# Designing a minibinder against an Erythrobacteraceae acyltransferase

Our target is an acyltransferase from Erythrobacteraceae, possibly just one domain of it.

Target sequence: MLIISLNKLAPLRKFVTGLRRKWITRVTGVEFADNVSVSLTAQFSSKSRGAIVISPKTLIAFKTMIRTTRSDGSEEPVHIKENCFIGGGALILPGVTVGPNAIVGAGAVVFEDVPPYSIAAGNPARIIATAIEVGPYGRFLDAGPNR

Starting binder: DEDDFELTEEDIELLLRAARFLAEHLGFKNVPEILLELLFSLSEYFDRYGPGRAPSPSAFVQFILDQYYFVADPDDEEEAEAARADVYRRFLAD

Predicted structure:
């Protein structure tokens, strides 16, 4: 019987994800708040240090791409504000500000700001819900373990 | 050990099914990579909330699917709810 202990997994997870965030900051200058959740496969592309800022209690899911550079070589900063969930495979384009307290749907291509307390989804992304009640890491405030 | 949560083979199979579903839905090829991401996410939730408040694997999968929703029309809550239920229904059918 195969069993995975979450206590034994946690040190490995913390080491791997922490090291990767440090490496990303070193190479690209992305600013991560202390209490963020950033997937191993999230990718960040920027020219200037501080051009991408990930604020507290935000979750960046797997295969997300955040970039600040346009094809003409210009750069526009990206800021993911606090309490956001950026869904897997999402693409956040140059100059976008997300949130706070916002959700970006999986696979969304976000080329415009996502207002506070909103959900953006689709390619191209559009606002599909407003006035949502979410807290840390973009979790709905009334969501329990079983939702 | 008393404060640990151990994932059984059944739990791992559930997470694998979720990883396959997400990979197909999002067009990604590396299912094991997504499974690892789900395991790390669940581990993080356990650290954040502790064993009494952390979601069970099935609740975690439902939470992830809910957060990855594609909804049809934000001005029609019944349609949006039906779309979310349909995503979960398709997951269960696999």

Every structure here is computed, and the effect of each edit is inferred from a model's assessment of the interface rather than measured.

## Step 1: L39W + F46N

For L39W + F46N, predicted binding to the target is lower. Both positions lie on the binder's second helix, where Leu39 only grazes the target's Ile4 and Leu9, and Phe46 rests against the target's Leu6. After the edits, the model cannot place the binder reliably, so we have no new contacts to read. Losing a hydrophobic partner for Leu6 could be the trouble, but so could the bulky tryptophan. We keep the starting design.

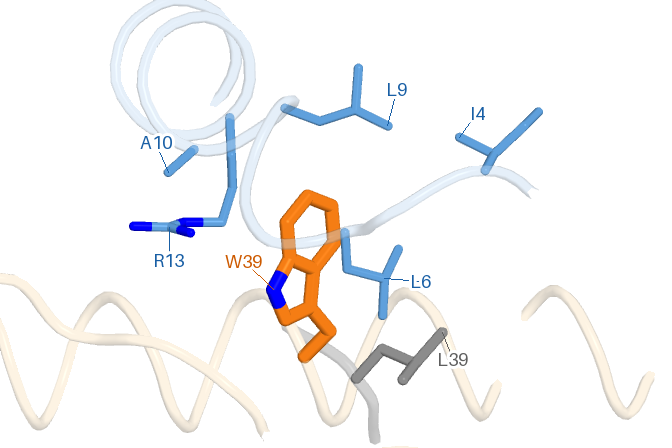
L39W near the target's Ile4, Leu6, Leu9 and Arg13, with the old side chain gray, the new one orange and target residues blue. Dashes in these pictures mark polar contacts in a single prediction; a bond that most other predictions lack is treated as absent in the text.

## Step 2: E44S + R48E

The E44S + R48E form of the binder is predicted to grip the target far more tightly. On the second helix, Glu44 lay against the target's Arg13 and hydrogen-bonded to its Ser37; the smaller serine hydrogen-bonds to both. Arg48 leaned on the target's Tyr137. Glu48 keeps that contact, reaches Pro136 and forms a salt bridge with Lys57, so reversing the charge plausibly suits this patch.

The binder also shifts, bringing its Tyr45 against the target's Leu59 and Tyr137. We cannot divide the credit between the edits, and both go into the new running best.

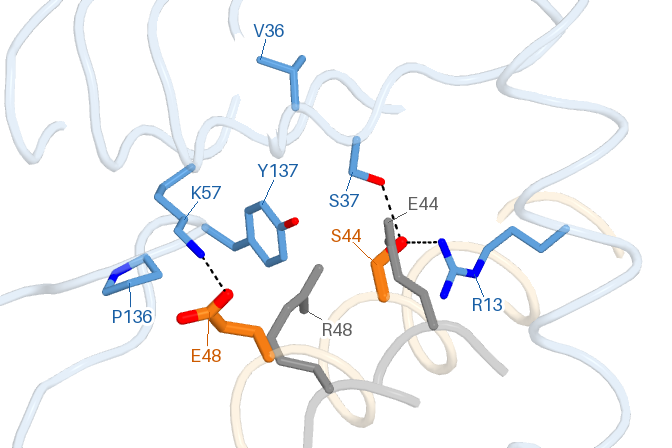
E44S + R48E with the target's Arg13, Ser37, Lys57, Pro136 and Tyr137.

## Step 3: L26F + D75K

The predicted affinity conferred by L26F + D75K trails that of the running best. Leu26, on the binder's first helix, nestles against the target's Phe62 and Ala106, whereas phenylalanine finds no lasting contact. Perhaps the rigid ring fits less well than leucine. Loop position 75 only brushes the target's Arg126 either way, though lysine brings like charges together. Neither edit stays.

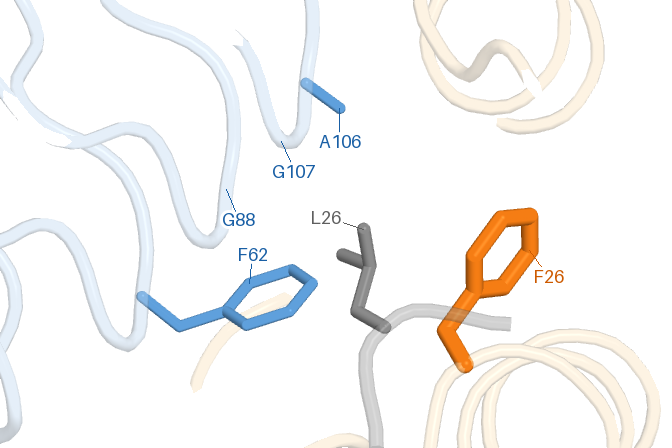
L26F beside the target's Phe62, Gly88 and Ala106.

## Step 4: D3N + L26F

For D3N + L26F, modelled binding is lower. In the binder's opening loop, Asp3 has no stable partner, and asparagine just skims the target's Asn7. Phe26 again gives up leucine's contacts with the target's Phe62 and Ala106. That repetition casts suspicion on the ring, although it is not tested alone. The running best stands.

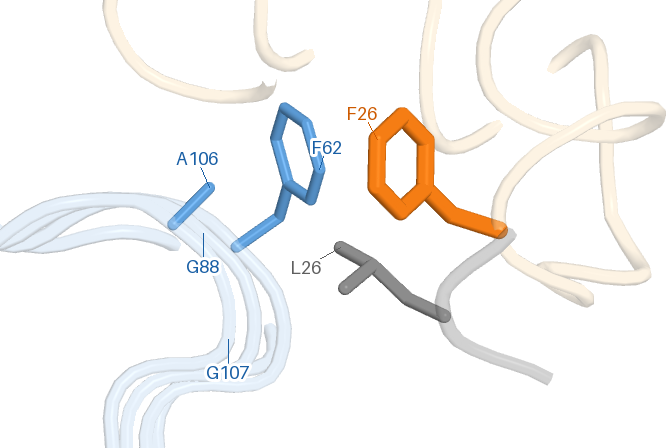
L26F with the target's Phe62, Ala106 and Gly107.

## Step 5: S44E + F63Y + P74A

The S44E + F63Y + P74A binder is expected to hold the target less tightly. Restoring glutamate at 44 keeps the hydrogen bond to the target's Ser37 but loses the one to Arg13. On the third helix, Phe63 sat among the target's hydrophobic Phe85, Ile103 and Phe140; the more polar tyrosine bonds to Arg139 instead. Replacing the loop residue Pro74 removes its backbone hydrogen bond to the target's Arg126. The whole binder shifts too, so we cannot single out a cause. We drop these edits.

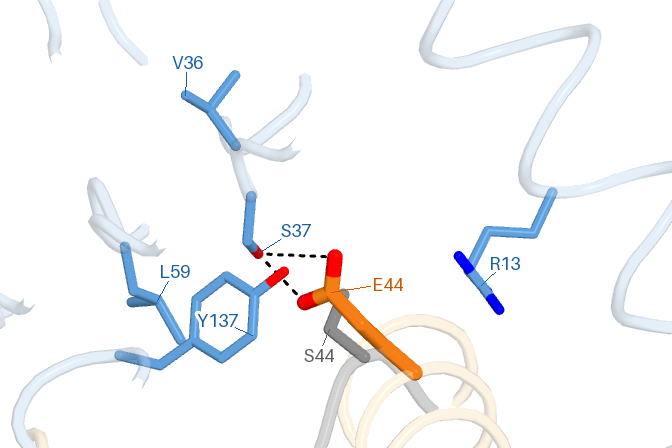
S44E with the target's Arg13, Ser37 and Tyr137.

## Step 6: I34K + F46Q + D75E

The computed affinity with I34K + F46Q + D75E falls far below that of the running best. The binder's Ile34, on the second helix, covered the target's Phe62, and Phe46 covered its Leu6, while Asp75 hardly met its Arg126. No trustworthy binding arrangement emerges after the edits. Making two hydrophobic contact residues polar is a likelier explanation than lengthening a peripheral acid. Nothing carries forward.

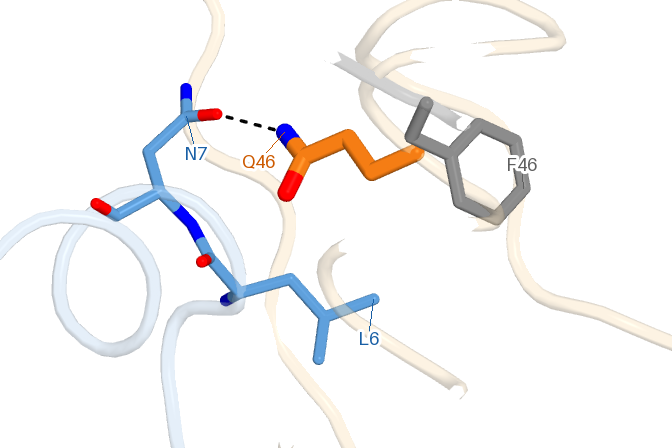
F46Q beside the target's Leu6 and Asn7.

## Step 7: F5Y + D66G + A80Y

For F5Y + D66G + A80Y, predicted binding is higher. In the opening loop, Tyr5 does just what phenylalanine did, lying against the target's Leu6 and pairing with its backbone. Asp66, on the third helix, had no steady partner, and glycine only grazes the target's Ala106.

Now consider the fourth helix. Ala80 made no lasting contact, but tyrosine reaches the target's Ile119 and Ile128. An aromatic ring over these hydrophobic strand residues is an appealing explanation, though no variant isolates it. All three edits join the running best.

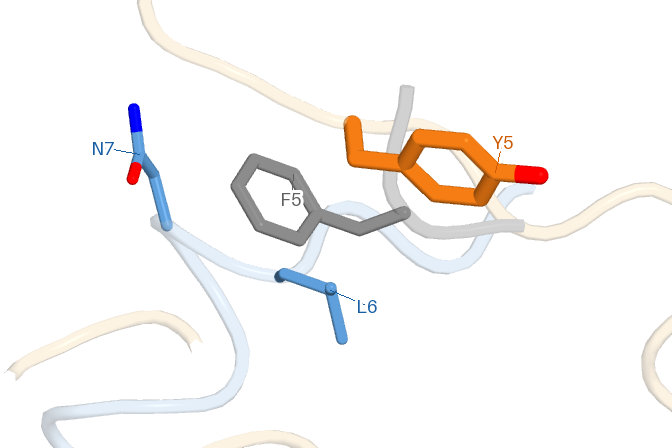
F5Y next to the target's Leu6 and Asn7.

## Step 8: I12M + L26F + S44E

With I12M + L26F + S44E, the binder's modelled grip is looser. On the first helix, Met12 meets the target's Ile4 much as isoleucine did. Phe26 keeps a backbone hydrogen bond to the target's Lys63 but leaves Phe62. Glu44 bonds to the target's Ser37 in place of Arg13. Glutamate might seem the natural partner for arginine, yet here it is serine that makes the bond. The running best is unchanged.

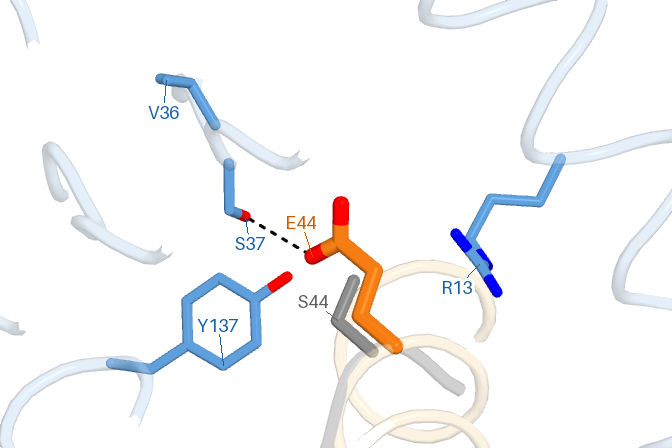
S44E among the target's Arg13, Val36, Ser37 and Tyr137.

## Step 9: L26F + Q62R

The affinity predicted for L26F + Q62R falls short of the running best. Phe26 now leans on the target's Lys63, again abandoning Phe62. On the third helix, Gln62 had no regular partner, while arginine reaches the backbone of the target's Asn146. So a new hydrogen bond does not guarantee a better design, and we keep neither edit.

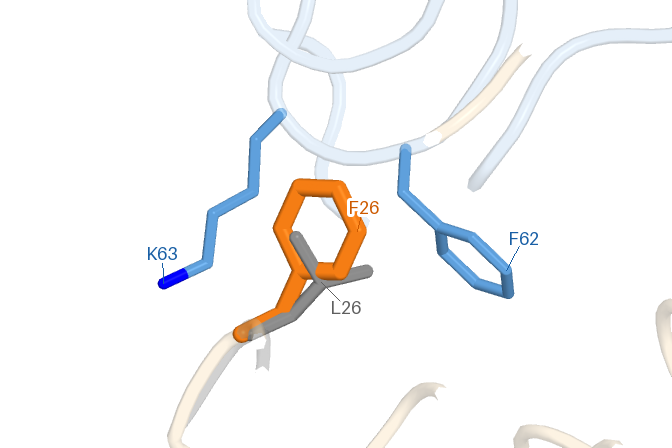
L26F with the target's Phe62 and Lys63.

## Step 10: R17K + F63Y

For R17K + F63Y, computed binding is much lower. Position 17, on the binder's first helix, has no steady target contact with either side chain. Phe63 rests on the target's Arg139 in the running best, and tyrosine scarcely reaches it. The added hydroxyl may be unwelcome, but this small change in contacts does not explain so large a drop. We discard the pair.

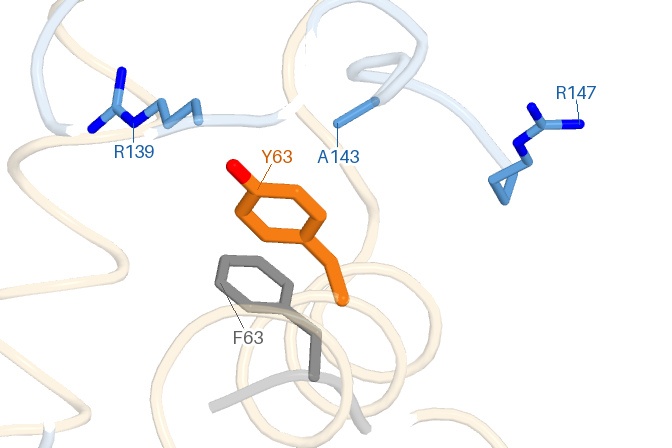
F63Y near the target's Arg139, Ala143 and Arg147.

## Step 11: E6V + F46S

The E6V + F46S form is predicted to grip far less tightly. Glu6, in the binder's opening loop, lay against the target's Ile3; valine only skims Ile3, Ile4 and Ser5. Ser46 hardly reaches the target's Leu6, which phenylalanine covered. As with asparagine and glutamine, we may be seeing the cost of a smaller, polar residue at 46, though the valine could contribute. The running best stays.

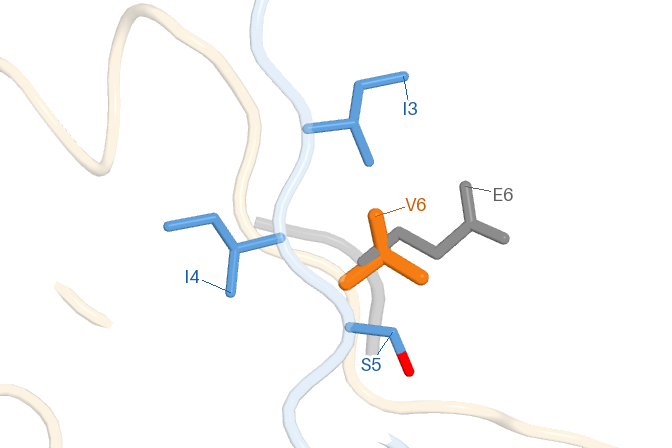
E6V alongside the target's Ile3, Ile4 and Ser5.

## Step 12: D75K + D76S

The expected affinity of D75K + D76S lags behind the running best. By now the binder's Asp75 forms a salt bridge with the target's Arg126, and lysine gives that up. Next along the loop, position 76 only brushes the target's Ile128, before and after. The lost charge pairing is the natural suspect, and neither edit is kept.

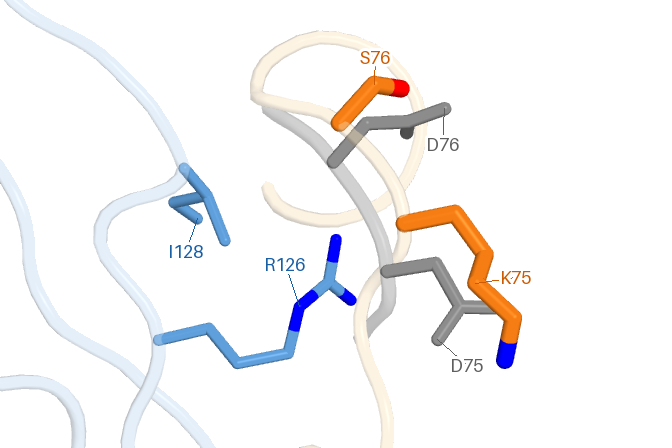
D75K + D76S beside the target's Arg126 and Ile128.

## Step 13: L39Y + S43Q + E77R

For L39Y + S43Q + E77R, predicted binding is lower. Tyr39 reaches the target's Leu6, where leucine only grazed Leu9. On the fourth helix, Arg77 keeps glutamate's contact with the target's Ala129, and adds Phe140 and a backbone bond to Ile128.

But on the second helix, Gln43 loses serine's hydrogen bond to the target's Arg13 and its contact with Leu9. The binder's Asp4 also loses its bonds to the target's Ser5, Leu6 and Asn7. These losses may outweigh the gains. We retain the running best.

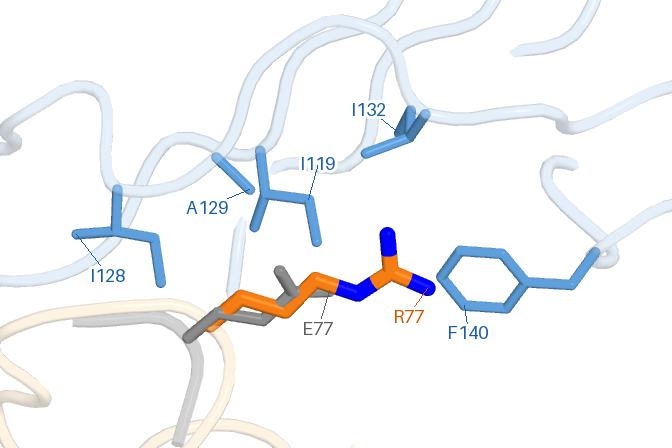
E77R with the target's Ile128, Ala129 and Phe140.

## Step 14: Y49K + Y68L

The Y49K + Y68L binder has a far weaker predicted hold. Tyr49, on the second helix, lay against the target's Pro136 and Arg139 and hydrogen-bonded to the proline's backbone. Lysine makes no lasting contact, and may be repelled by the arginine. On the third helix, Tyr68 spanned the target's Ala61, Phe62 and Phe85, while leucine meets only Ala106. Either missing ring could matter, and both tyrosines stay.

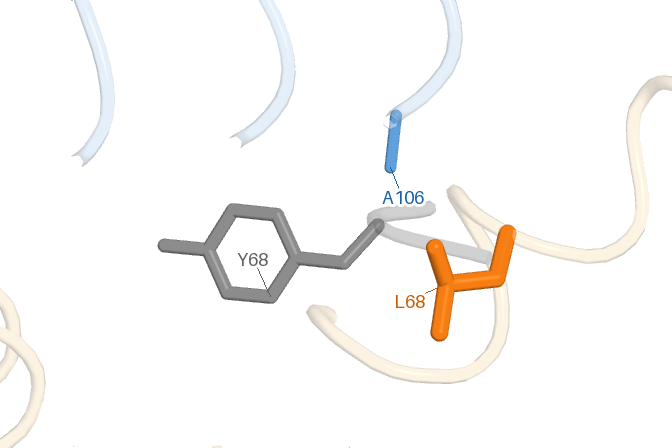
Y68L near the target's Ala106, with the old binder laid onto the new pose.

## Step 15: E6V + L26F + D76S

The modelled affinity with E6V + L26F + D76S trails the running best by a wide margin. Val6 touches the target's Ser5 instead of Ile3, Phe26 loses leucine's contacts with the target's Phe62 and Lys63, and Ser76 still only brushes its Ile128. Elsewhere, the binder's Ile34 and Tyr68 come away from the target's Phe62 and Phe85, respectively, suggesting a wider loosening. We set these edits aside.

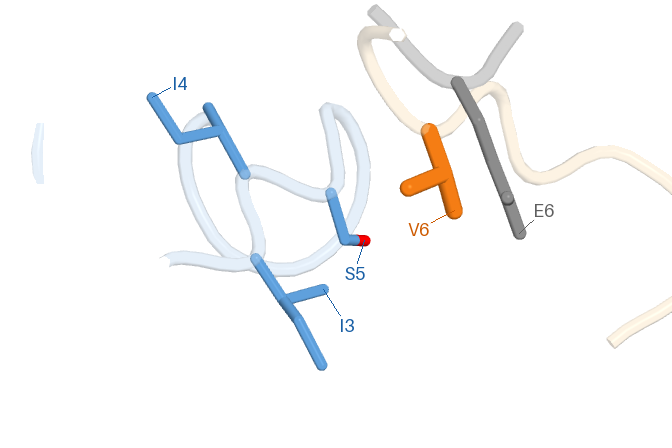
E6V with the target's Ile3, Ile4 and Ser5.

## What this target wants

The best design overall comes from step 7 and carries F5Y + E44S + R48E + D66G + A80Y. It is predicted to bind far better than the start, with a confidently modelled interface.

Final binder: DEDDYELTEEDIELLLRAARFLAEHLGFKNVPEILLELLFSLSSYFDEYGPGRAPSPSAFVQFILGQYYFVADPDDEEEYEAARADVYRRFLAD

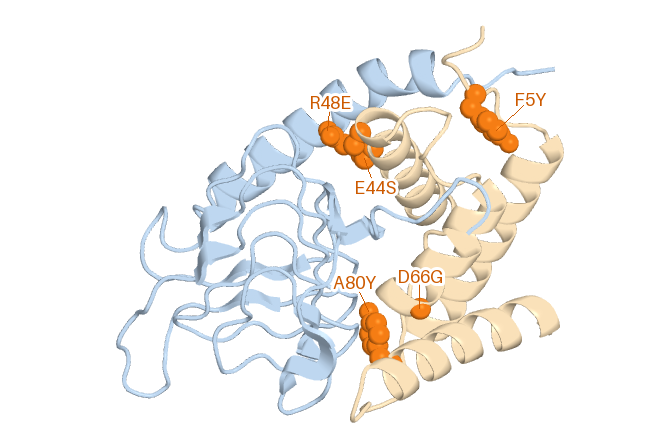
The whole final complex, with the target pale blue, the binder pale orange and side chains that differ from the start as orange spheres.

Since the edits always came in groups, advice on any single position is an inference. The predictions favor hydrophobic cover for the target's nonpolar patches: an aromatic at binder position 5 and Phe46 on the target's Leu6, the binder's Leu26 and Ile34 on Phe62, its Tyr68 across Phe62 and Phe85, and its Tyr80 on Ile119 and Ile128. They also favor the binder's Tyr49 and Phe63 against the target's Arg139.

Near the target's Arg13, they favor small hydrogen-bonding serines at binder positions 43 and 44. Acids suit the basic patches, with the binder's Glu48 facing the target's Lys57 and its Asp75 facing Arg126. The binder's Phe40 and Asp47 also flank the target's Arg13, and its Tyr5 and Leu7 pair with the target's backbone at Leu6 and Ile4, though no edit removes these contacts directly.

On the binder, the predictions argue against polar replacements at 34 and 46, longer side chains at 43 and 44, and lysine at 49 or 75. They likewise disfavor designs with valine at 6, phenylalanine at 26, a large aromatic at 39, tyrosine at 63 or leucine at 68.